# Side-chain swaps in a minibinder against a thioredoxin domain-containing protein

The target, a thioredoxin domain-containing protein from Gammaproteobacteria: MNSVSRLGCGLTWPILCFAVSMSIPCTLSADDGVLPEVSPTPAPPFSLHDPQGGRPQLQDYRGRVVIVNFWASWCVPCRRELPSMNRAWAELSTKGITMLAINLGDEVTAVKDFLSDFPIDFPVLLDQQGRTSQEWQVRGLPTTFVLNPQGEIVYRVVGEREWDDVVLLRKVKALLPGT

The starting minibinder, 74 residues long: MKLEIIGVFEEKNYILFELNDGRQLVFFISTDSIYEVDGPLTPEEYEEIEAQLEKHLPKEVAERVKRYIRELLR

Predicted starting complex, target first:
């Protein structure tokens, strides 16, 4: 008869399995969806006012990698991700990568009031009528798109992320023109 | 727990619905579109919300929102 003496130690298996599972940095593995890829497709154009009265257009950013974030002042998860987006901006802007925050439907005063409490360190644009959001087929907030230098959407993210995550930043930087 | 509308806030450009599980829906007046916050609703959850709209909104406005929900669930 084989191996009758395996009793008492059987309980250590579940504990060891749990310990092994806990040693996996699962934040990285949840992130096969960290930047979900989409087939490259031209981004819909926009021309949107900023709160200071400027009116940038999407085509002004051709030749750059662009992160386009759709948000609103009433969106709690949008607010939660802002600190990591600001940290990502601090790093990515030094590489010539642009980040844009497109506000969905708030009045300018509501945007300014929000920004006084929750800074966004990258440019904010105003989609007051929601038309750009509709053309970009935004259905949930936050939604973030990553554009290649040709102005094509290559990543689409629904929901909040830790935007300064090493894997995420590496994927975005990989879109820069060759070195 | 049954999904319920616990708050309705009308603004110039949108109607905000607060739900009892912490999610939000926003109906955008200029585009007749719904935006979801903190995750999507299931078709069953949209049916639950649809049934509550006339309790919170004028019939004409509620019908606009219902029409979009029906298109969304197709």
């Amino acid at each position: 008869m084989n191996s009758v003496s395996r009793l008492g130690c059987g309980l250590t298996w579940p504990i060891l399995c749990f310990a092994v599972s806990m040693s996996i940095p699962c934040t990285l593995s949840a992130d096969d969806g960290v930047l979900p890829e989409v087939s490259p497709t031209p981004a819909p154009p926009f021309s949107l006012h900023d709160p200071q009265g400027g009116r940038p257009q999407l085509q002004d950013y051709r030749g750059r990698v662009v992160i386009v974030n759709f948000w609103a002042s009433w969106c709690v998860p949008c607010r939660r991700e802002l600190p990591s987006m600001n940290r990502a901006w601090a790093e990515l802007s030094t590489k010539g990568i642009t980040m844009l925050a497109i506000n969905l439907g708030d009045e300018v005063t509501a945007v300014k009031d929000f920004l006084s409490d929750f800074p966004i360190d990258f440019p904010v644009l105003l989609d007051q009528q929601g038309r750009t959001s509709q053309e970009w087929q935004v259905r949930g907030l936050p939604t973030t798109f990553v554009l290649n230098p040709q102005g094509e959407i290559v990543y689409r993210v629904v929901g909040e992320r830790e935007w300064d995550d090493v894997v995420l930043l590496r994927k975005v930087k990989a879109l820069l023109p060759g070195t | 727990m049954k999904l319920e509308i616990i708050g309705v806030f009308e603004e110039k450009n949108y109607i905000l619905f607060e739900l009892n599980d912490g999610r939000q829906l926003v109906f955008f007046i200029s585009t007749d579109s719904i935006y979801e916050v903190d995750g999507p609703l299931t078709p069953e959850e949209y049916e639950e919300i649809e049934a509550q709209l006339e309790k919170h909104l004028p019939k004409e406005v509620a019908e606009r929102v219902k029409r979009y929900i029906r298109e969304l669930l197709r």

The site centres on the target's Trp74, in a loop leading to the helix that carries Val76, Pro77 and Arg80. Nearby lie the target loops around Leu104, Gln129 and Arg139. The binder lays its sheet across this surface, and Glu36 in its fourth strand pairs backbone to backbone with the target's Arg139 and Leu141.

All structures and binding effects here are computed, not measured. Each trial starts from the incumbent, the best design so far.

## Trial 1: Y35D

The binder's Tyr35, in strand 4, rests against the target's Leu104, Ser133, Val138 and Arg139. The predicted effect of Y35D is to weaken binding greatly, and the starting design stays. The variant has no reliable placement on the target, probably because a short carboxylate gives up the ring's packing and is costly to bury among these largely nonpolar contacts.

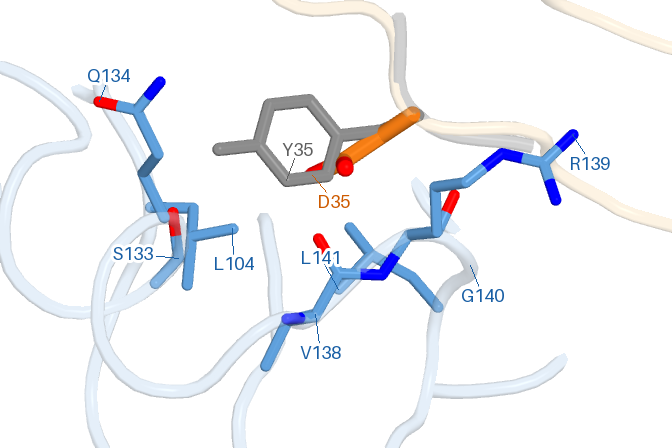
Y35D, with the old side chain gray, the new one orange and target residues blue, including Leu104, Val138 and Arg139. Throughout, dashed lines are the polar contacts of just the one model drawn; the text counts only contacts that most of the models share.

## Trial 2: V37Y

Further along strand 4, the binder's Val37 touches the target's Trp74 and Pro77. Following V37Y, the complex is predicted to be far less stable, so the swap is dropped. No convincing bound arrangement emerges. I suspect the phenol ring is too large to fit while the strand stays paired with the target.

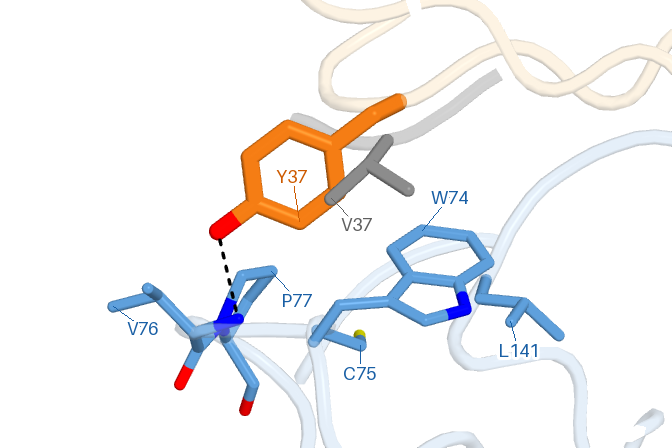
V37Y beside the target's Trp74, Cys75, Val76, Pro77 and Leu141.

## Trial 3: Y14A

Tyr14, in the binder's second strand, lies against the target's Trp74 and hydrogen-bonds to it. If Y14A is tested, it should come out behind the incumbent, so tyrosine stays. Alanine makes no lasting contact, although the binder's Lys12 now meets the target's Glu107 and its Tyr46 hydrogen-bonds to the target's Arg139. These gains apparently cannot replace an aromatic ring against the tryptophan.

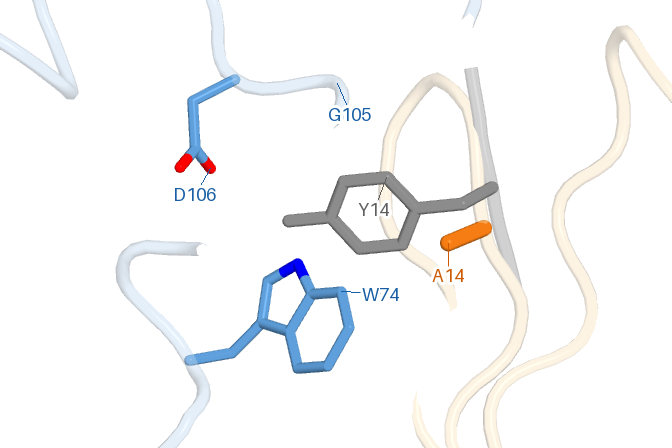
Y14A with the target's Trp74, Gly105 and Asp106.

## Trial 4: F28N, S30T, S33E and E36D

The binder's Phe28, in strand 3, covers the target's Leu104, Gly105, Gln129 and Gly130, and its loop residue Ser30 hydrogen-bonds to the Gln129 backbone. In strand 4, Ser33 grazes the target's Gln134 and Glu36 supplies the backbone pairing. Together, F28N, S30T, S33E and E36D are expected to weaken binding severely, and none is kept. The binder cannot be placed with confidence. Losing the phenyl ring is a plausible cause, but it cannot be separated from the other swaps.

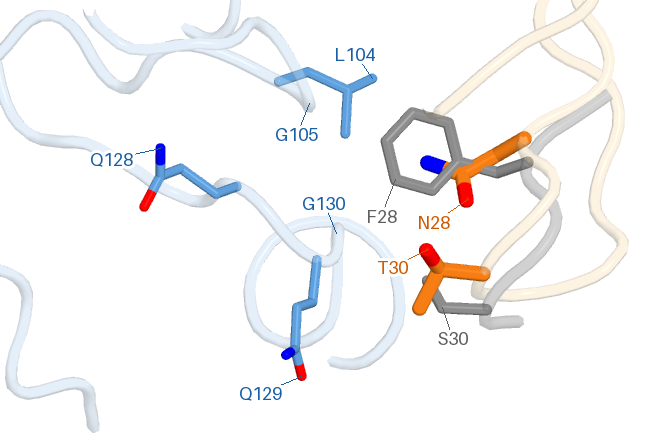
F28N and S30T near the target's Leu104, Gly105, Gln129 and Gly130.

## Trial 5: I34A

The binder's Ile34, in strand 4, only brushes the target's Arg139. After I34A, the modelled complex is about equally stable, and the incumbent stands. Alanine makes the same marginal contact, suggesting that the interface gets little from isoleucine's bulk.

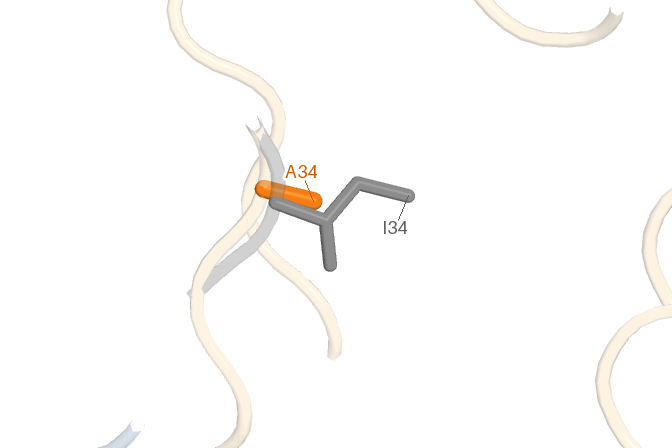
I34A, with no target residue near enough to be drawn.

## Trial 6: Y35I

This swap returns to the binder's Tyr35 and its seat on the target's Leu104, Ser133, Val138 and Arg139. Put to the test, Y35I should finish ahead, and it becomes the incumbent. Ile35 sits against the target's Arg139, Gly140 and Leu141. Elsewhere, the binder's Asn13 gains packing with the target's Gln128, and its Tyr14 a hydrogen bond to the target's Asp106. A more compact side chain probably fits better beside the paired backbones.

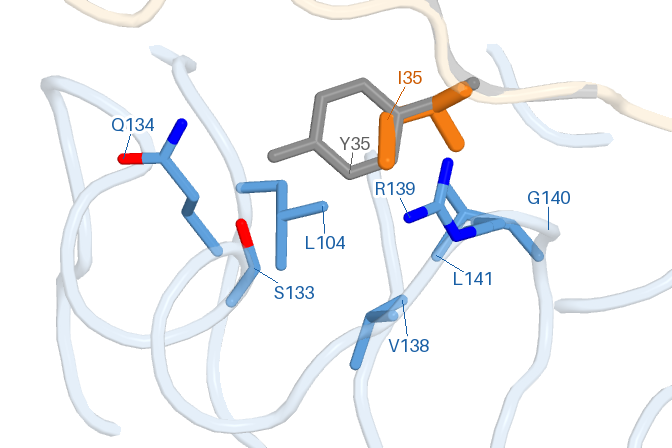
Y35I among target residues including Leu104, Arg139, Gly140 and Leu141.

## Trial 7: V37A

In the new incumbent, Val37 contacts the target's Trp74, Cys75 and Pro77. V37A is predicted to leave binding much as it is, and is not adopted here. Of those contacts, alanine keeps only Trp74. The binder's Gln24 also comes against that tryptophan, while its Tyr14 loses the hydrogen bond to it. The gains and losses may simply cancel.

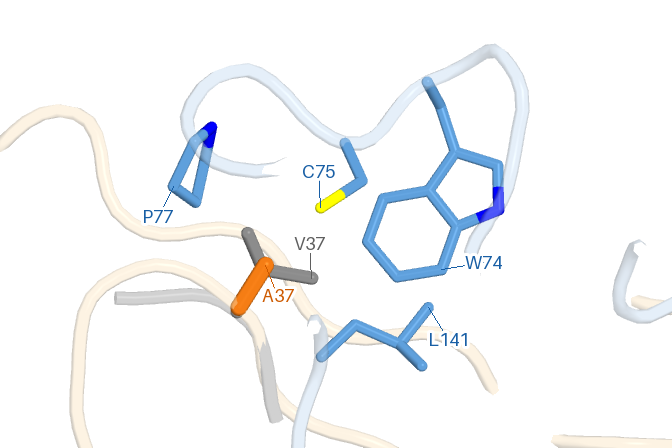
V37A with the target's Trp74, Cys75, Pro77 and Leu141.

## Trial 8: L16I, F28L, I35W and V37Y

The binder's Leu16, in strand 2, and Val37 both touch the target's Trp74. Its Phe28 covers the target loops at Leu104 and Gln129, and its Ile35 lies along the target's Arg139 to Leu141. Following L16I, F28L, I35W and V37Y, the computed complex is much less stable, and the set is discarded. There is no trustworthy bound structure to inspect. V37Y was damaging alone and may be enough to explain this, so the other swaps cannot be judged.

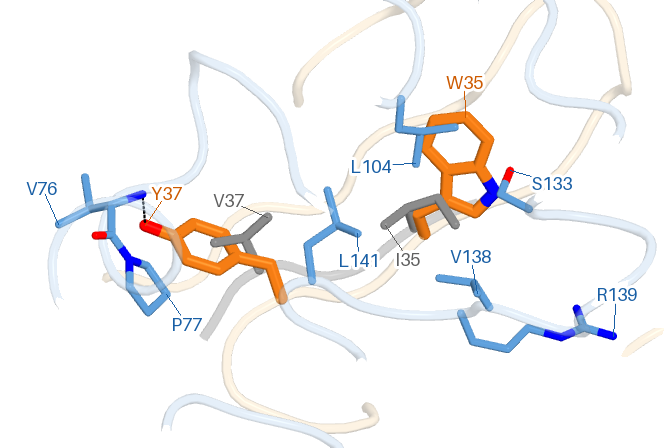
I35W and V37Y with target residues including Pro77, Leu104, Arg139 and Leu141.

## Trial 9: I34V

I34V trims one carbon from the binder's Ile34, which still only skims the target's Arg139. In a test it should fall behind the incumbent, so isoleucine remains. Valine makes the same faint contact, and the interface offers no explanation, particularly as alanine was tolerated.

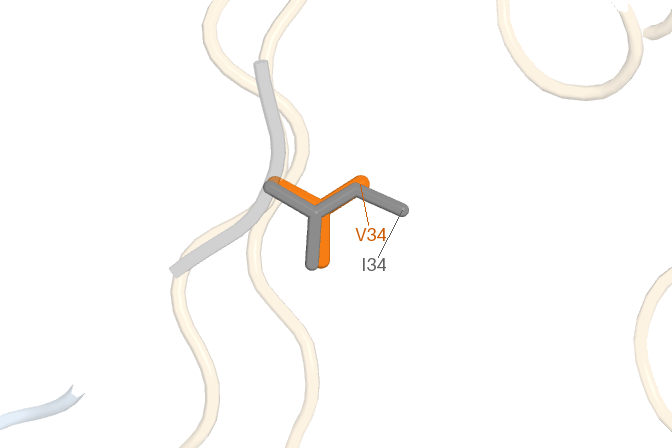
I34V, with no target residue within drawing distance.

## Trial 10: V26A

Val26, in the binder's third strand, is among the side chains resting on the target's Trp74. What V26A does to predicted binding is strengthen it greatly, and the variant takes over as incumbent. Ala26 still touches the tryptophan, now joined by the binder's Gln24, and its Glu36 gains a salt bridge to the target's Arg139. The hydrogen bonds from binder Tyr14 to target Trp74 and from binder Ser30 to target Gln129 disappear. My reading is that a methyl group leaves the indole more room to settle against the sheet.

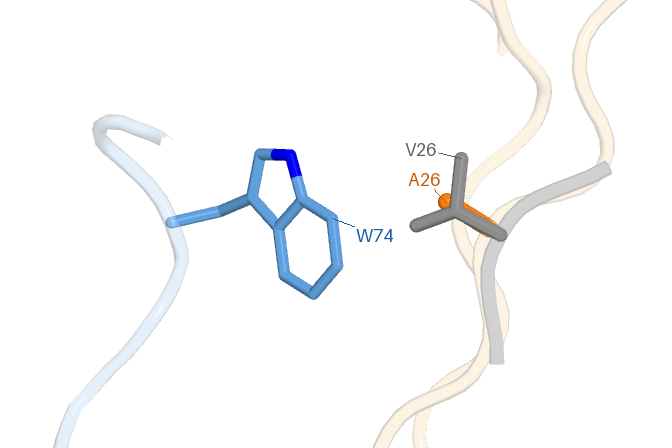
V26A beside the target's Trp74.

## Trial 11: F9K, F28Y, I29Y and V37A

The binder's Phe9, in strand 1, and Ile29, in a loop, have no persistent target contact. Its Phe28 now rests on the target's Leu104 and Gly105, and its Val37 on the target's Trp74, Cys75 and Pro77. With F9K, F28Y, I29Y and V37A, the complex is predicted to be more stable, and all four are carried forward.

Tyr28 keeps the ring's packing and adds hydrogen bonds to the target's Trp74 and Leu104 backbone. Ala37 retains Trp74 and Pro77, while Lys9 and Tyr29 remain unengaged. The binder's Gln24 now touches the target's Val76 and bonds to its backbone, and Ser30 regains its bond to the target's Gln129. The binder's Asn13 loses its hold on the target's Gln128 and its packing against Gly105. The new hydroxyl on Tyr28 is an attractive explanation, but no variant isolates it.

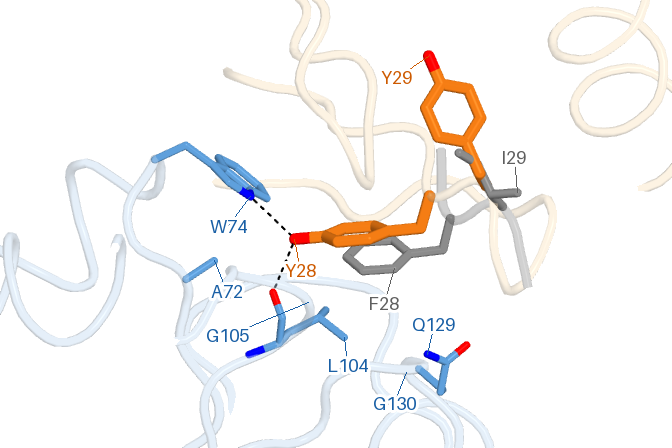
F28Y and I29Y with target residues including Trp74, Leu104, Gly105 and Gln129.

## Trial 12: N13R, E36V, A37I and D38W

The binder's loop residue Asn13 hydrogen-bonds to the target's Glu107 and Gly105 backbone. Its Glu36 makes the strand pairing, and Ala37 touches the target's Trp74 and Pro77. In the next binder loop, Asp38 leans on Pro77 and forms a salt bridge with the target's Arg80, though close to the like-charged Glu160. If tested together, N13R, E36V, A37I and D38W should trail the incumbent by a wide margin, and none is retained.

Arg13 forms a salt bridge with the target's Glu107, Val36 preserves the pairing, and Ile37 additionally reaches the target's Cys75 and Leu141. Trp38 lies on Pro77 and Arg80 without the salt bridge. The binder's Gln24 loses its packing against the target's Val76 and its bonds to the Trp74 and Val76 backbone. Lost polar contacts or crowding near Pro77 may outweigh the added packing, though no single swap can be blamed.

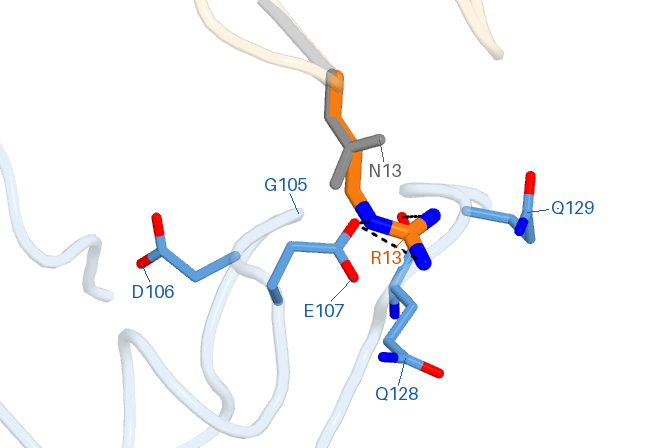
N13R with target residues including Gly105, Glu107 and Gln128.

## Trial 13: S33M

In the incumbent, Ser33 of strand 4 makes no consistent contact with the target. S33M is expected to leave binding essentially unchanged, and serine stays. Methionine does reach the target's Gln134, but this contact is probably too peripheral to matter.

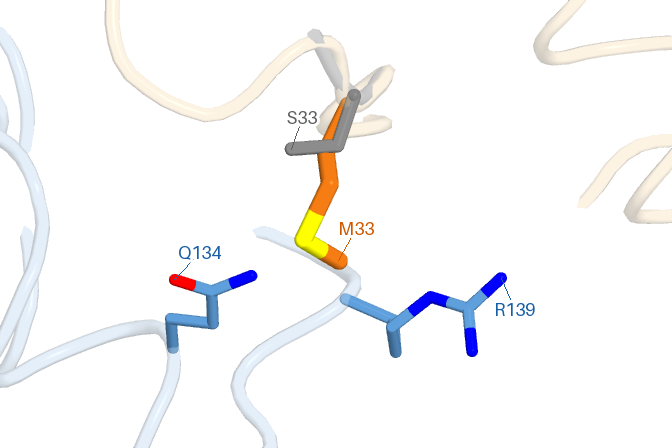
S33M with the target's Gln134 and Arg139.

## Trial 14: I35H

The binder's Ile35 now nestles among the target's Trp74, Leu104, Arg139, Gly140 and Leu141. Following I35H, the modelled complex is about as stable as before, so the incumbent holds. Histidine keeps the packing with Trp74, Leu104 and Leu141, and hydrogen-bonds to the target backbone at Val138 and Arg139. Those bonds plausibly repay the cost of burying a polar ring.

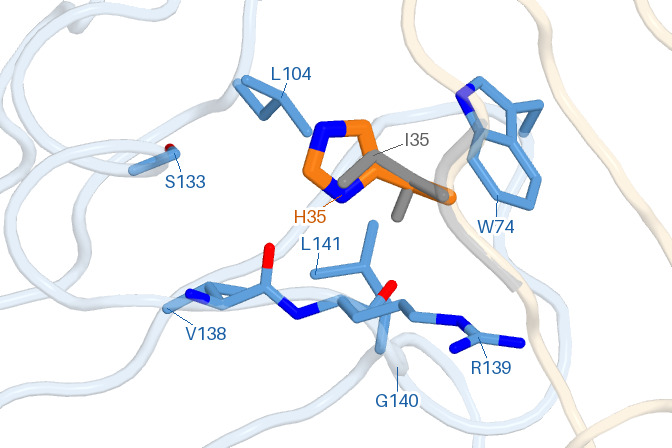
I35H among target residues including Trp74, Leu104, Val138, Arg139 and Leu141.

## Trial 15: Q24E, A26S, A37E and D38E

The binder's Gln24, in strand 3, touches the target's Trp74 and Val76 and bonds to their backbone. Its Ala26 and Ala37 also meet Trp74, and its Asp38 pairs with the target's Arg80. The computed effect of Q24E, A26S, A37E and D38E is to weaken binding sharply, and the set is rejected. No dependable binding mode is found. Surrounding the indole with new charged and polar groups probably carries a heavy desolvation cost, but the individual contributions are unknown.

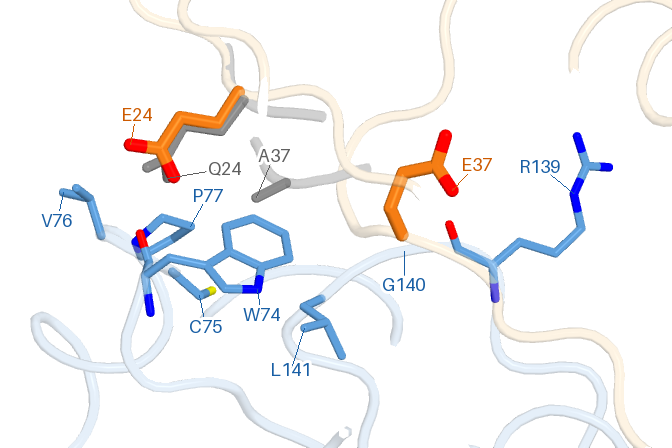
Q24E and A37E, laid onto the earlier design's pose, with target residues including Trp74, Val76 and Pro77.

## The final design and what the target wants

The best design is the one from trial 11, carrying F9K, V26A, F28Y, I29Y, Y35I and V37A. It is predicted to bind far better than the start, with a confidently modelled interface.

Its sequence: MKLEIIGVKEEKNYILFELNDGRQLAFYYSTDSIIEADGPLTPEEYEEIEAQLEKHLPKEVAERVKRYIRELLR

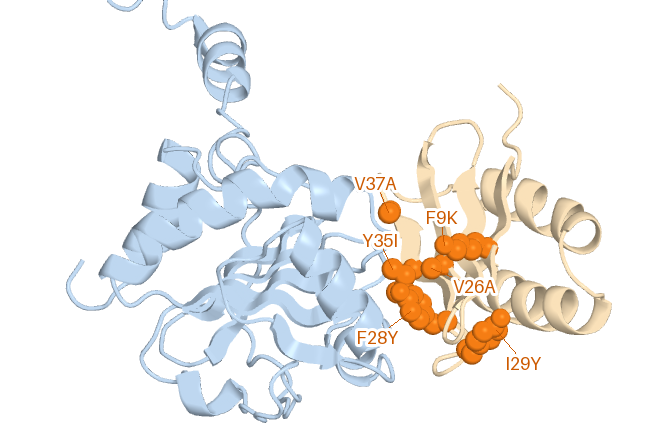
The whole final complex, with the target pale blue, the binder pale orange and side chains that differ from the start as orange spheres.

The predictions favor a sheet that surrounds the target's Trp74 without crowding it. On the binder, that means an aromatic ring at position 14, alanine at 26, and alanine or valine at 37, with Leu16 alongside. Position 35 does best with compact, nonpolar isoleucine, or with histidine, whose polar ring finds backbone partners.

Around this core, the favored design has Tyr28 and Gln24 hydrogen-bonding at and near the target's Trp74, the Glu36 backbone paired with the target's Arg139 and Leu141, and Asp38 facing the target's Arg80. These binder positions were changed only in groups, so their preferences are less certain.

The predictions argue against aspartate at binder position 35, tyrosine at 37, removing the ring at 14 and, more tentatively, adding charge around the target's tryptophan. A longer side chain at binder position 33 brings no expected gain, and valine at 34 is disfavored for reasons the contacts do not reveal.